# Minibinder design against an actinomycete TIM barrel protein

The target was a TIM barrel protein from Actinomycetes, possibly one domain of it.

Target sequence: MRNELSVCVEMLFREFGDPMSARQLTAAKTAGINKVEFWLWRNKDIDAIERSLADTGLSVLSMVSQPQGHLVDPAQRNEFLQGVRESIPVAKRLEIPNLVVLSGNAREGVPDLEQREALTEALRAAAPLAEEAGVTLILEPLNTRVDHVGNYLDSTKVALDVLNDVDSPNIRLLYDLYHSVVMDEDPAEVLRGAGHLIGHVQIADHPGRHEPGSGGVDWKREIHALQAVGYSGGIGLEYTPSDGDSIKSLQHIREAITGA

Starting binder: MIDLKKLSVKEALKIADDYAKENGLLDKFDVKNVFDILRFKSDGIDGLLFKTKDGVIILDEKGNNEYRKPSSDDFII

The two are predicted to dock like this:
């Protein structure tokens, strides 16, 4: 497999310390990890993270911009854009190429088309900020069946339609396969013809959101589906180890995904 | 005794809002600012976690309700 693996330290390596702590990052590097991901930056010590990245040689593939400022709500657009503006200096400082953005919750009593248009308009408004900074905003659909009650964007097809309408190289899809399969999407079908829109991929098995091989996903089939659409970027491991042992969960991950 | 799996989003937000009103928390939790409603299960008990930047309300199906300040463990995507 040619895709470079990264590890989400908000879920993996928690037995070694808090997310992005020096002890956690050292443990990840010692286990052979070269790239990590995390979620919120505002609850973290950025100076310490910068030092730890320099000490370990780890790089960061993604972080979350800011969850406040729902993209589907025009009244919250300025809050969303301000979150992007504030996150960009942190991303540039830590050399993080991707900022995760989320749709927000569906608005009671508001037609779907109006919310989809607001989402598209919010991303269009953010596109110049991302383009100027050389970062990519990656839009992540989240499952509403198990984890995120009331989230607006739970469909990969809707996300891809929005991204086509936005038409910016710096606004791309975060395809989190775990959320996709929870919504009963077939990766080969929903991603057909859309490989150029994928900015990053994350994986976990279902049920349970544990390591690949622990659940029912046919990993050989689904990794082939990613390759068939031409995706060659990173694959983020975003799961809770089934027995609490992050290092053990990683030992055979490439074979679990490829069947080799 | 609340079946959280059958609540609409509107009903769930109303329960969180009523809890905030009853406990004098409206300066620390505004239901209009909820950016995520996370479903969870703890010790076989279903719950909902309502997230804002300034505070979190947790409701479970047995009626155990809690307000607290946000933590990094409350944000999951």
């Amino acid at each position: 497999m040619r895709n470079e693996l990264s590890v989400c330290v908000e879920m993996l390596f928690r037995e070694f310390g808090d997310p992005m702590s020096a002890r956690q990052l050292t443990a990840a590097k010692t286990a052979g990890i070269n790239k990590v991901e995390f979620w919120l930056w505002r609850n973290k010590d950025i100076d310490a993270i910068e030092r730890s990245l320099a000490d370990t040689g780890l790089s960061v593939l993604s972080m979350v911009s800011q969850p406040q400022g729902h993209l589907v709500d025009p009244a919250q657009r300025n809050e969303f854009l301000q979150g992007v503006r504030e996150s960009i200096p942190v991303a540039k400082r830590l050399e993080i190429p991707n900022l995760v953005v989320l749709s927000g919750n569906a608005r009671e009593g508001v037609p779907d088309l109006e919310q989809r248009e607001a989402l598209t308009e919010a991303l269009r408004a953010a596109a110049p900020l991302a383009e100027e900074a050389g970062v990519t905003l990656i839009l992540e659909p989240l499952n509403t069946r198990v984890d995120h009650v009331g989230n607006y964007l739970d469909s990969t097809k809707v996300a891809l339609d929005v991204l086509n309408d936005v038409d910016s190289p710096n606004i791309r899809l975060l395809y989190d396969l775990y959320h996709s399969v929870v919504m009963d999407e077939d990766p080969a079908e929903v991603l057909r013809g859309a490989g150029h829109l994928i900015g990053h991929v994350q994986i976990a098995d279902h049920p349970g959101r544990h390591e690949p091989g622990s659940g029912g996903v046919d990993w050989k089939r689904e990794i082939h589906a990613l390759q068939a659409v031409g995706y060659s970027g990173g694959i983020g491991l975003e799961y809770t180890p089934s027995d609490g042992d992050s290092i053990k969960s990683l030992q055979h991950i490439r074979e679990a995904i490829t069947g080799a | 005794m609340i079946d959280l799996k059958k609540l609409s989003v509107k009903e769930a937000l109303k329960i969180a809002d009523d809890y905030a009103k009853e406990n004098g928390l409206l300066d620390k939790f505004d239901v209009k600012n909820v950016f995520d409603i996370l479903r969870f299960k703890s010790d076989g008990i279903d719950g909902l976690l309502f997230k804002t930047k300034d505070g979190v309300i947790i409701l479970d199906e047995k009626g155990n309700n809690e307000y607290r300040k946000p933590s990094s463990d409350d944000f999951i995507i």

All structures, and all gains, losses and ties, were computed rather than measured.

Mutant 1. F75V shortened the binder's loop residue Phe75, which lay against the target's Trp39, Leu40, Val64, Pro67 and Leu102. With it, the complex was predicted to be more loosely bound than the starting design. Valine reached only Trp39 and Leu40, suggesting that this hydrophobic patch needed a larger side chain.

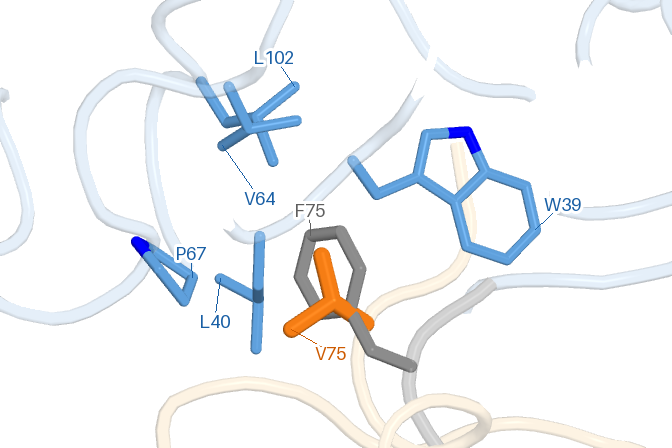
F75V beside target Trp39, Leu40, Val64, Pro67 and Leu102, with the old side chain gray, the new one orange and target residues blue. In every panel, a dashed line is a polar contact in that particular model; the text follows the consensus of the predictions, so the two can differ.

Mutant 2. I77V trimmed the binder's last residue, which touched the target's Trp39, Leu102 and Leu142 and hydrogen-bonded through its backbone to His179 and Arg209. The modelled complex appeared about as stable as the running best, still the starting design. Valine lost only Leu142, apparently a minor contact, and was not kept.

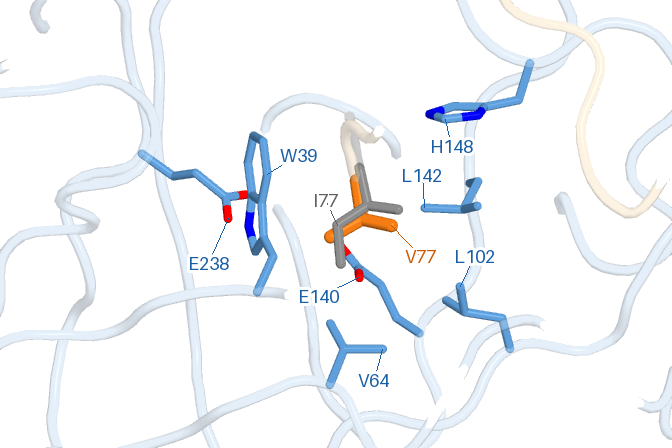
I77V with target Trp39, Leu102, Leu142 and neighbors.

Mutant 3. I37L altered the binder's first strand, where Ile37 rested on the target's Val149 and paired with it backbone to backbone. Predicted recognition was far poorer than in the running best. Leucine kept both interactions, so the contacts did not explain the drop. Isoleucine's β-branched shape, which favors strands, may have mattered.

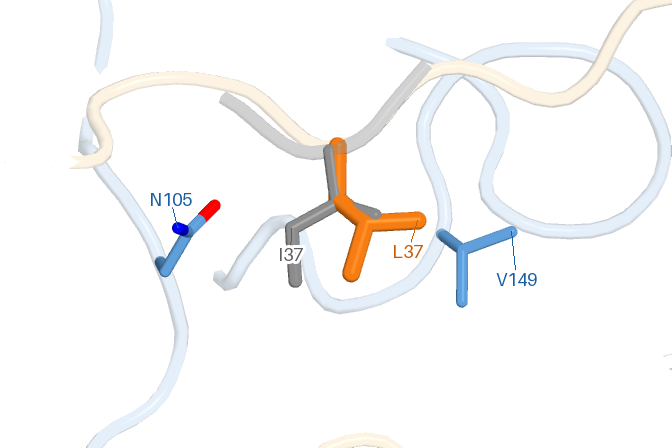
I37L with target Asn105 and Val149.

Mutant 4. N65V replaced a residue in the binder's fourth strand that had no lasting target contact. The modelled complex seemed more tightly bound, and this became the running best. Val65 also stayed clear of the target, while binder Lys10 gained a salt bridge to target Glu108. Valine's preference for strands may have steadied the binder's fold.

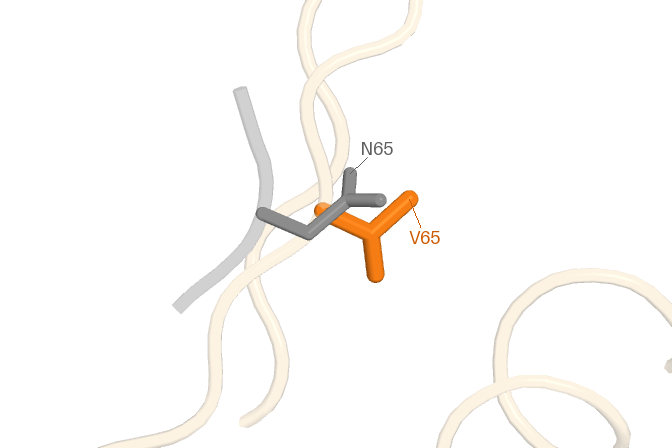
N65V, with no target residue close enough to draw.

Mutant 5. F35W+I37L+R39L+I77R changed the binder's first strand and tail. Phe35 had touched the target's Pro67, Gln68 and His70; Ile37 had paired with Val149; Arg39 had paired with Asp147 and touched Val146 and Val149; and Ile77 had met Trp39 and Leu142. The computed complex appeared much less stable than the running best. The binder could not be placed reliably. I37L, already costly alone, was a suspect, but the effects could not be separated.

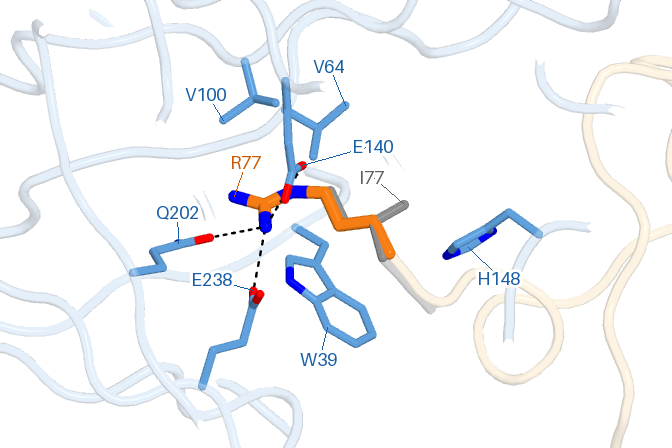
I77R with target Trp39, Glu140, Glu238 and neighbors.

Mutant 6. F40M changed a first-strand residue of the binder that made no consistent target contact. Predicted recognition roughly equalled that of the running best, which stood. Methionine made no such contact either, so the position seemed to accept either hydrophobic side chain.

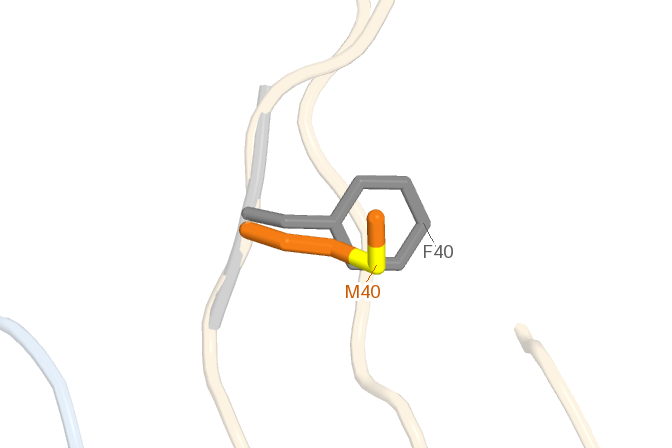
F40M, with no target residue near enough to show.

Mutant 7. I37R put a long, charged side chain where the binder's Ile37 met the target's Val149. The complex was predicted to be far more loosely bound, and its arrangement was uncertain. Arginine lacks β-branching and was probably also a poor partner for the nonpolar valine.

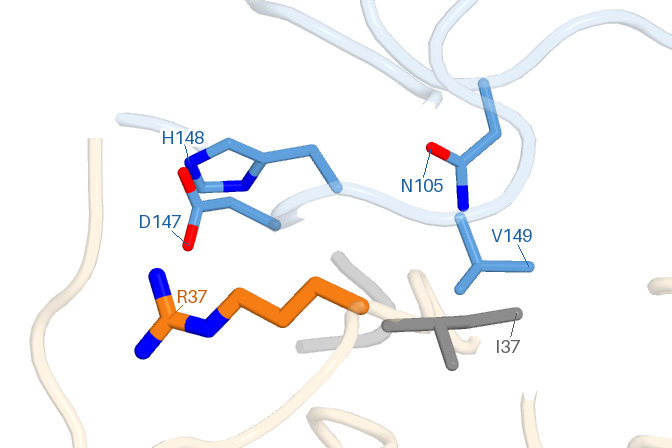
I37R, laid onto the earlier design's pose, with target Asn105, Asp147, His148 and Val149.

Mutant 8. V31I+L38V+R39K+K53R made chemically conservative swaps in the binder. Loop residue Val31 had no regular target partner, Leu38 touched the target's Asp147, Arg39 lay along Val146, Asp147 and Val149, and loop residue Lys53 touched Gln68. The modelled complex appeared much less stable than the running best. No dependable binding arrangement emerged. The pairing strand may have been disturbed, but no single mutation could be blamed.

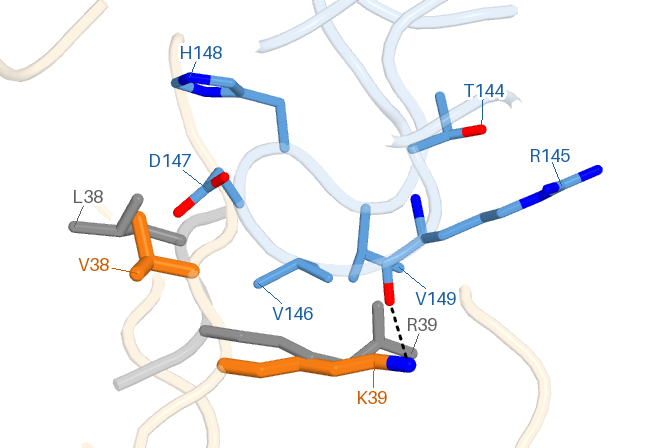
R39K and L38V beside the target stretch from Thr144 to Val149.

Mutant 9. F35Y added a hydroxyl to the binder's first-strand ring that touched the target's Pro67, Gln68 and His70. Predicted recognition improved, making this the running best. Tyr35 retained Gln68 and gained a backbone hydrogen bond with Asn105. Binder Lys53 formed a salt bridge with target Glu79, and binder Ser72 a hydrogen bond with target Asn43. Binder Leu38 and Asp73 lost hold of target Asp147 and Arg14, respectively. The more polar ring may have shifted the binder into a better seat.

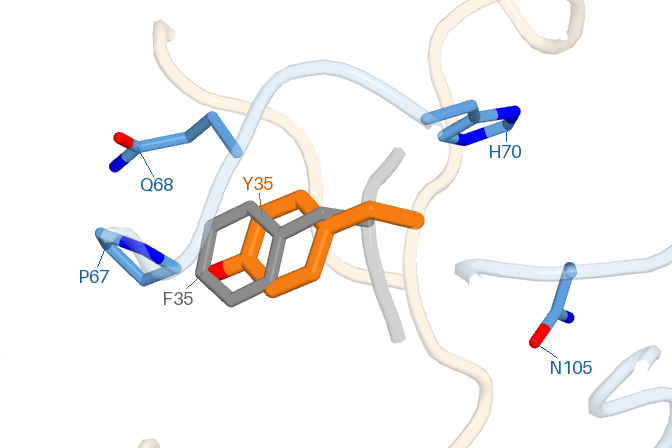
F35Y with target Pro67, Gln68, His70 and Asn105.

Mutant 10. A12L+F40M+G47K+I57V changed the binder's first helix and first three strands, at positions with no sustained target contact. The modelled complex seemed more tightly bound, and all four mutations were carried forward. Leu12 only grazed the target's Val149, and the others stayed clear. Binder Arg39 lost target Val149, and binder Phe75 lost target Pro67. The gain may have arisen within the binder's fold, but no one mutation could be credited, and F40M alone had been neutral.

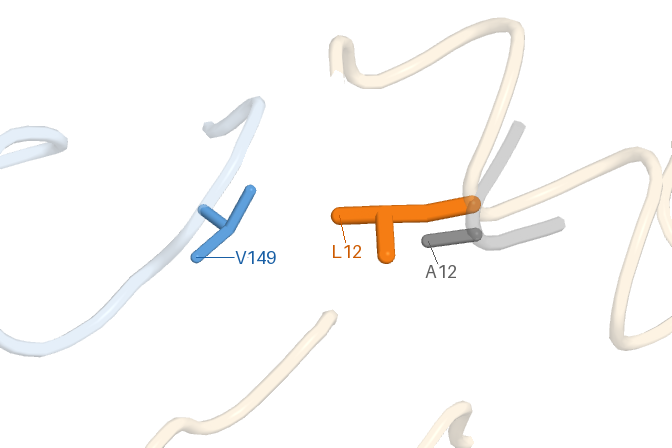
A12L with target Val149.

Mutant 11. Y35H put a smaller ring in place of the binder's Tyr35, which by then rested on the target's His70 and paired with Asn105. The computed complex appeared about as stable as the running best, and tyrosine was retained. His35 touched Gln68 instead and kept the Asn105 backbone bond, suggesting that either polar ring could support this pairing.

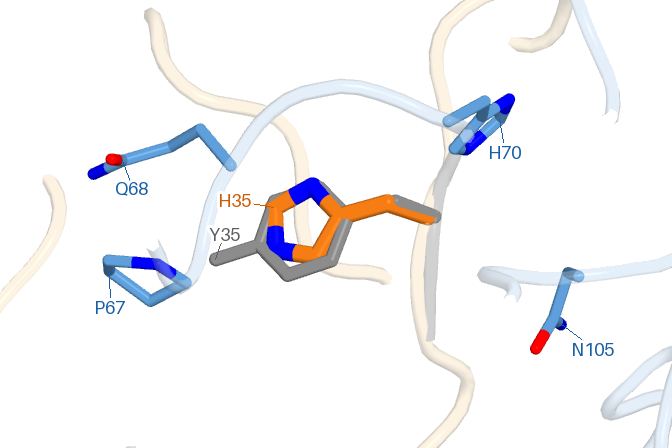
Y35H with target Pro67, Gln68, His70 and Asn105.

Mutant 12. V65K+F75V+I76G+I77K changed the binder's noncontacting Val65 and its tail. Phe75 had covered the target's Trp39, Leu40, Val64 and Leu102; Ile76 had touched Trp39 and hydrogen-bonded to His148; and Ile77 had met Trp39 and Leu142. Predicted recognition was far poorer than in the running best. Lys77 formed salt bridges with the target's Glu140 and Glu238, but Val75 lost Val64 and Leu102, Gly76 scarcely reached the target, and binder Tyr35 lost its bond to target Asn105. The new charge pairs probably could not offset the lost packing and the cost of burying charges.

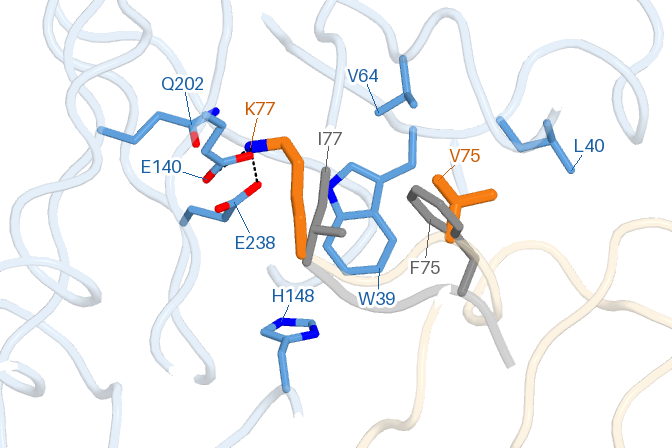
I77K and F75V with target Trp39, Leu40, Glu140, Glu238 and neighbors.

Mutant 13. S72L replaced the binder's small loop residue that hydrogen-bonded to the target's Asn43. The complex was predicted to be much more loosely bound. Leucine touched the target's Leu40, Arg42 and Asn43 but lost the hydrogen bond, although binder Asp73 gained one to Asn43. Binder Tyr35, Lys53 and Ile76 lost their bonds to target Asn105, Glu79 and His148, respectively, suggesting that the added bulk nudged the binder out of position.

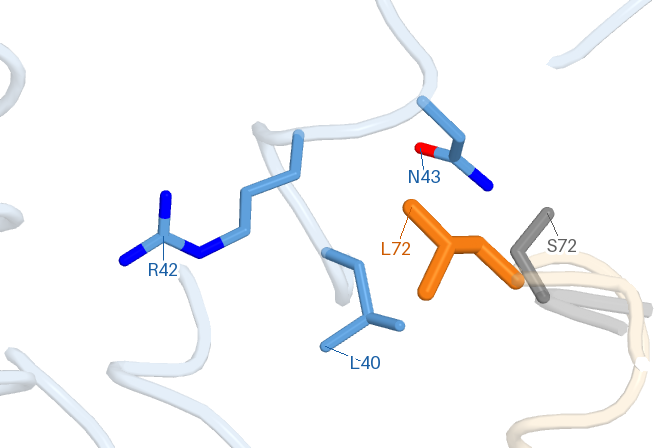
S72L with target Leu40, Arg42 and Asn43.

Mutant 14. L12A+Y35F+M40F+V65N restored four of the binder's starting residues. Leu12 had brushed the target's Val149, Tyr35 had engaged His70 and Asn105, and Met40 and Val65 had no steady partners. The modelled complex appeared far less stable than the running best. Phe35 hydrogen-bonded through its backbone to His70 instead of Asn105, and the other three stayed off the target. Salt bridges returned from binder Lys10 and Asp73 to target Glu108 and Arg14. The drop fitted the earlier gains from F35Y and N65V, and suggested that Lys47 and Val57 were not enough by themselves.

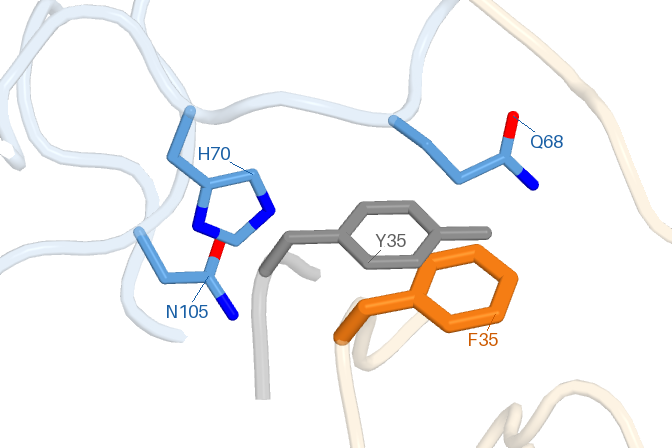
Y35F with target Gln68, His70 and Asn105.

Mutant 15. V9S+L13V+R39S+I77S shrank four binder side chains. In the helix, Val9 had skimmed the target's Val149 and Gly150, and Leu13 its Glu108. Arg39 had gripped Val146 and Asp147, and Ile77 had lain against Trp39 and Leu142. Predicted recognition was much poorer than in the running best. Ser9 made only glancing contact, Val13 none that lasted, and Ser39 kept just its backbone pairing. Ser77 traded packing for hydrogen bonds to the target's Trp39 and Glu238, while binder Tyr35 and Lys53 lost their bonds to target Asn105 and Glu79. Reduced packing was a plausible cause, though no mutation was isolated.

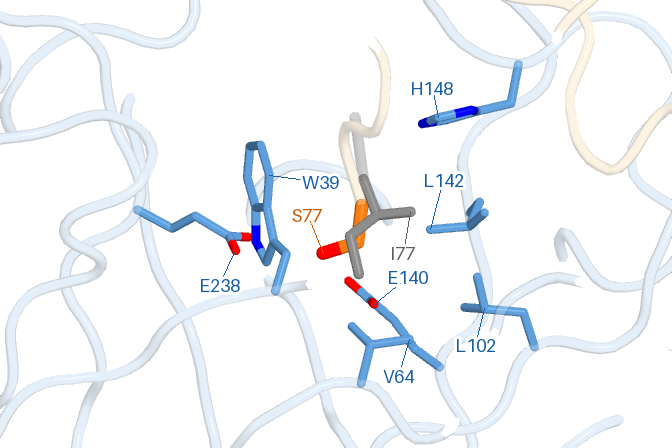
I77S with target Trp39, Leu142, Glu238 and neighbors.

Mutant 16. I37Y placed an aromatic ring where the binder's Ile37 paired with the target's Val149. The modelled complex seemed far more loosely bound, and the binder's placement was unreliable. Together with the leucine and arginine results, this suggested a site that depended on isoleucine's compact, branched shape.

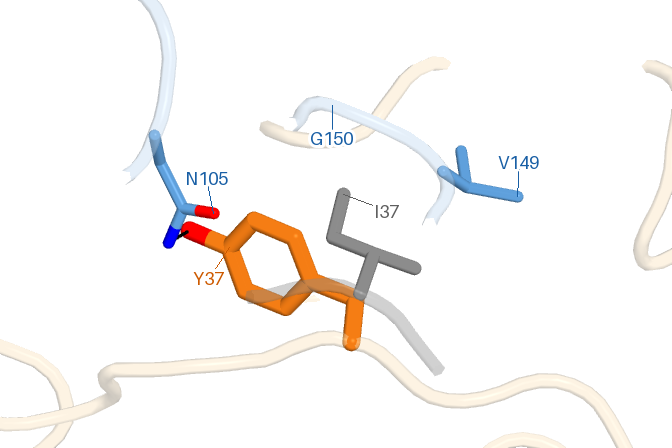
I37Y with target Asn105, Val149 and Gly150.

The best design was mutant 10, carrying A12L+F35Y+F40M+G47K+I57V+N65V. It was predicted to bind far better than the starting design, with a confidently modelled interface.

Final binder: MIDLKKLSVKELLKIADDYAKENGLLDKFDVKNVYDILRMKSDGIDKLLFKTKDGVVILDEKGNVEYRKPSSDDFII

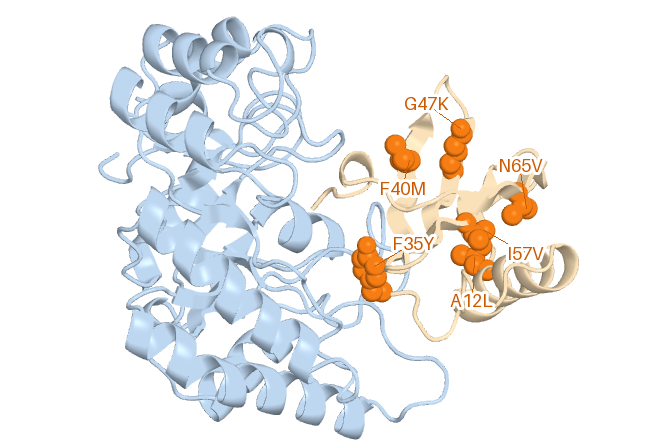
The final complex, with the target pale blue, the binder pale orange and side chains that differ from the start as orange spheres.

The predictions favored a binder strand paired with the target's Val146 to Val149 loop. This meant isoleucine at binder position 37, with Asp36 bonding to target His148 and Arg39 along target Val146 and Asp147, although neither was varied alone. At position 35, tyrosine or histidine supported backbone pairing with target Asn105.

They also favored a hydrophobic binder tail around target Trp39: a large ring at 75, Ile76, and isoleucine or valine at 77, with backbone bonds to target His148, His179 and Arg209. Nearby, binder Ser72 suited target Asn43, and binder Lys53 paired with target Glu79. Away from the interface, valine was preferred at binder position 65.

The predictions argued against leucine, arginine or tyrosine at binder position 37, valine at 75 and leucine at 72. Charged or polar residues at 77 appeared only in combinations that fared much worse, even where they formed new bonds.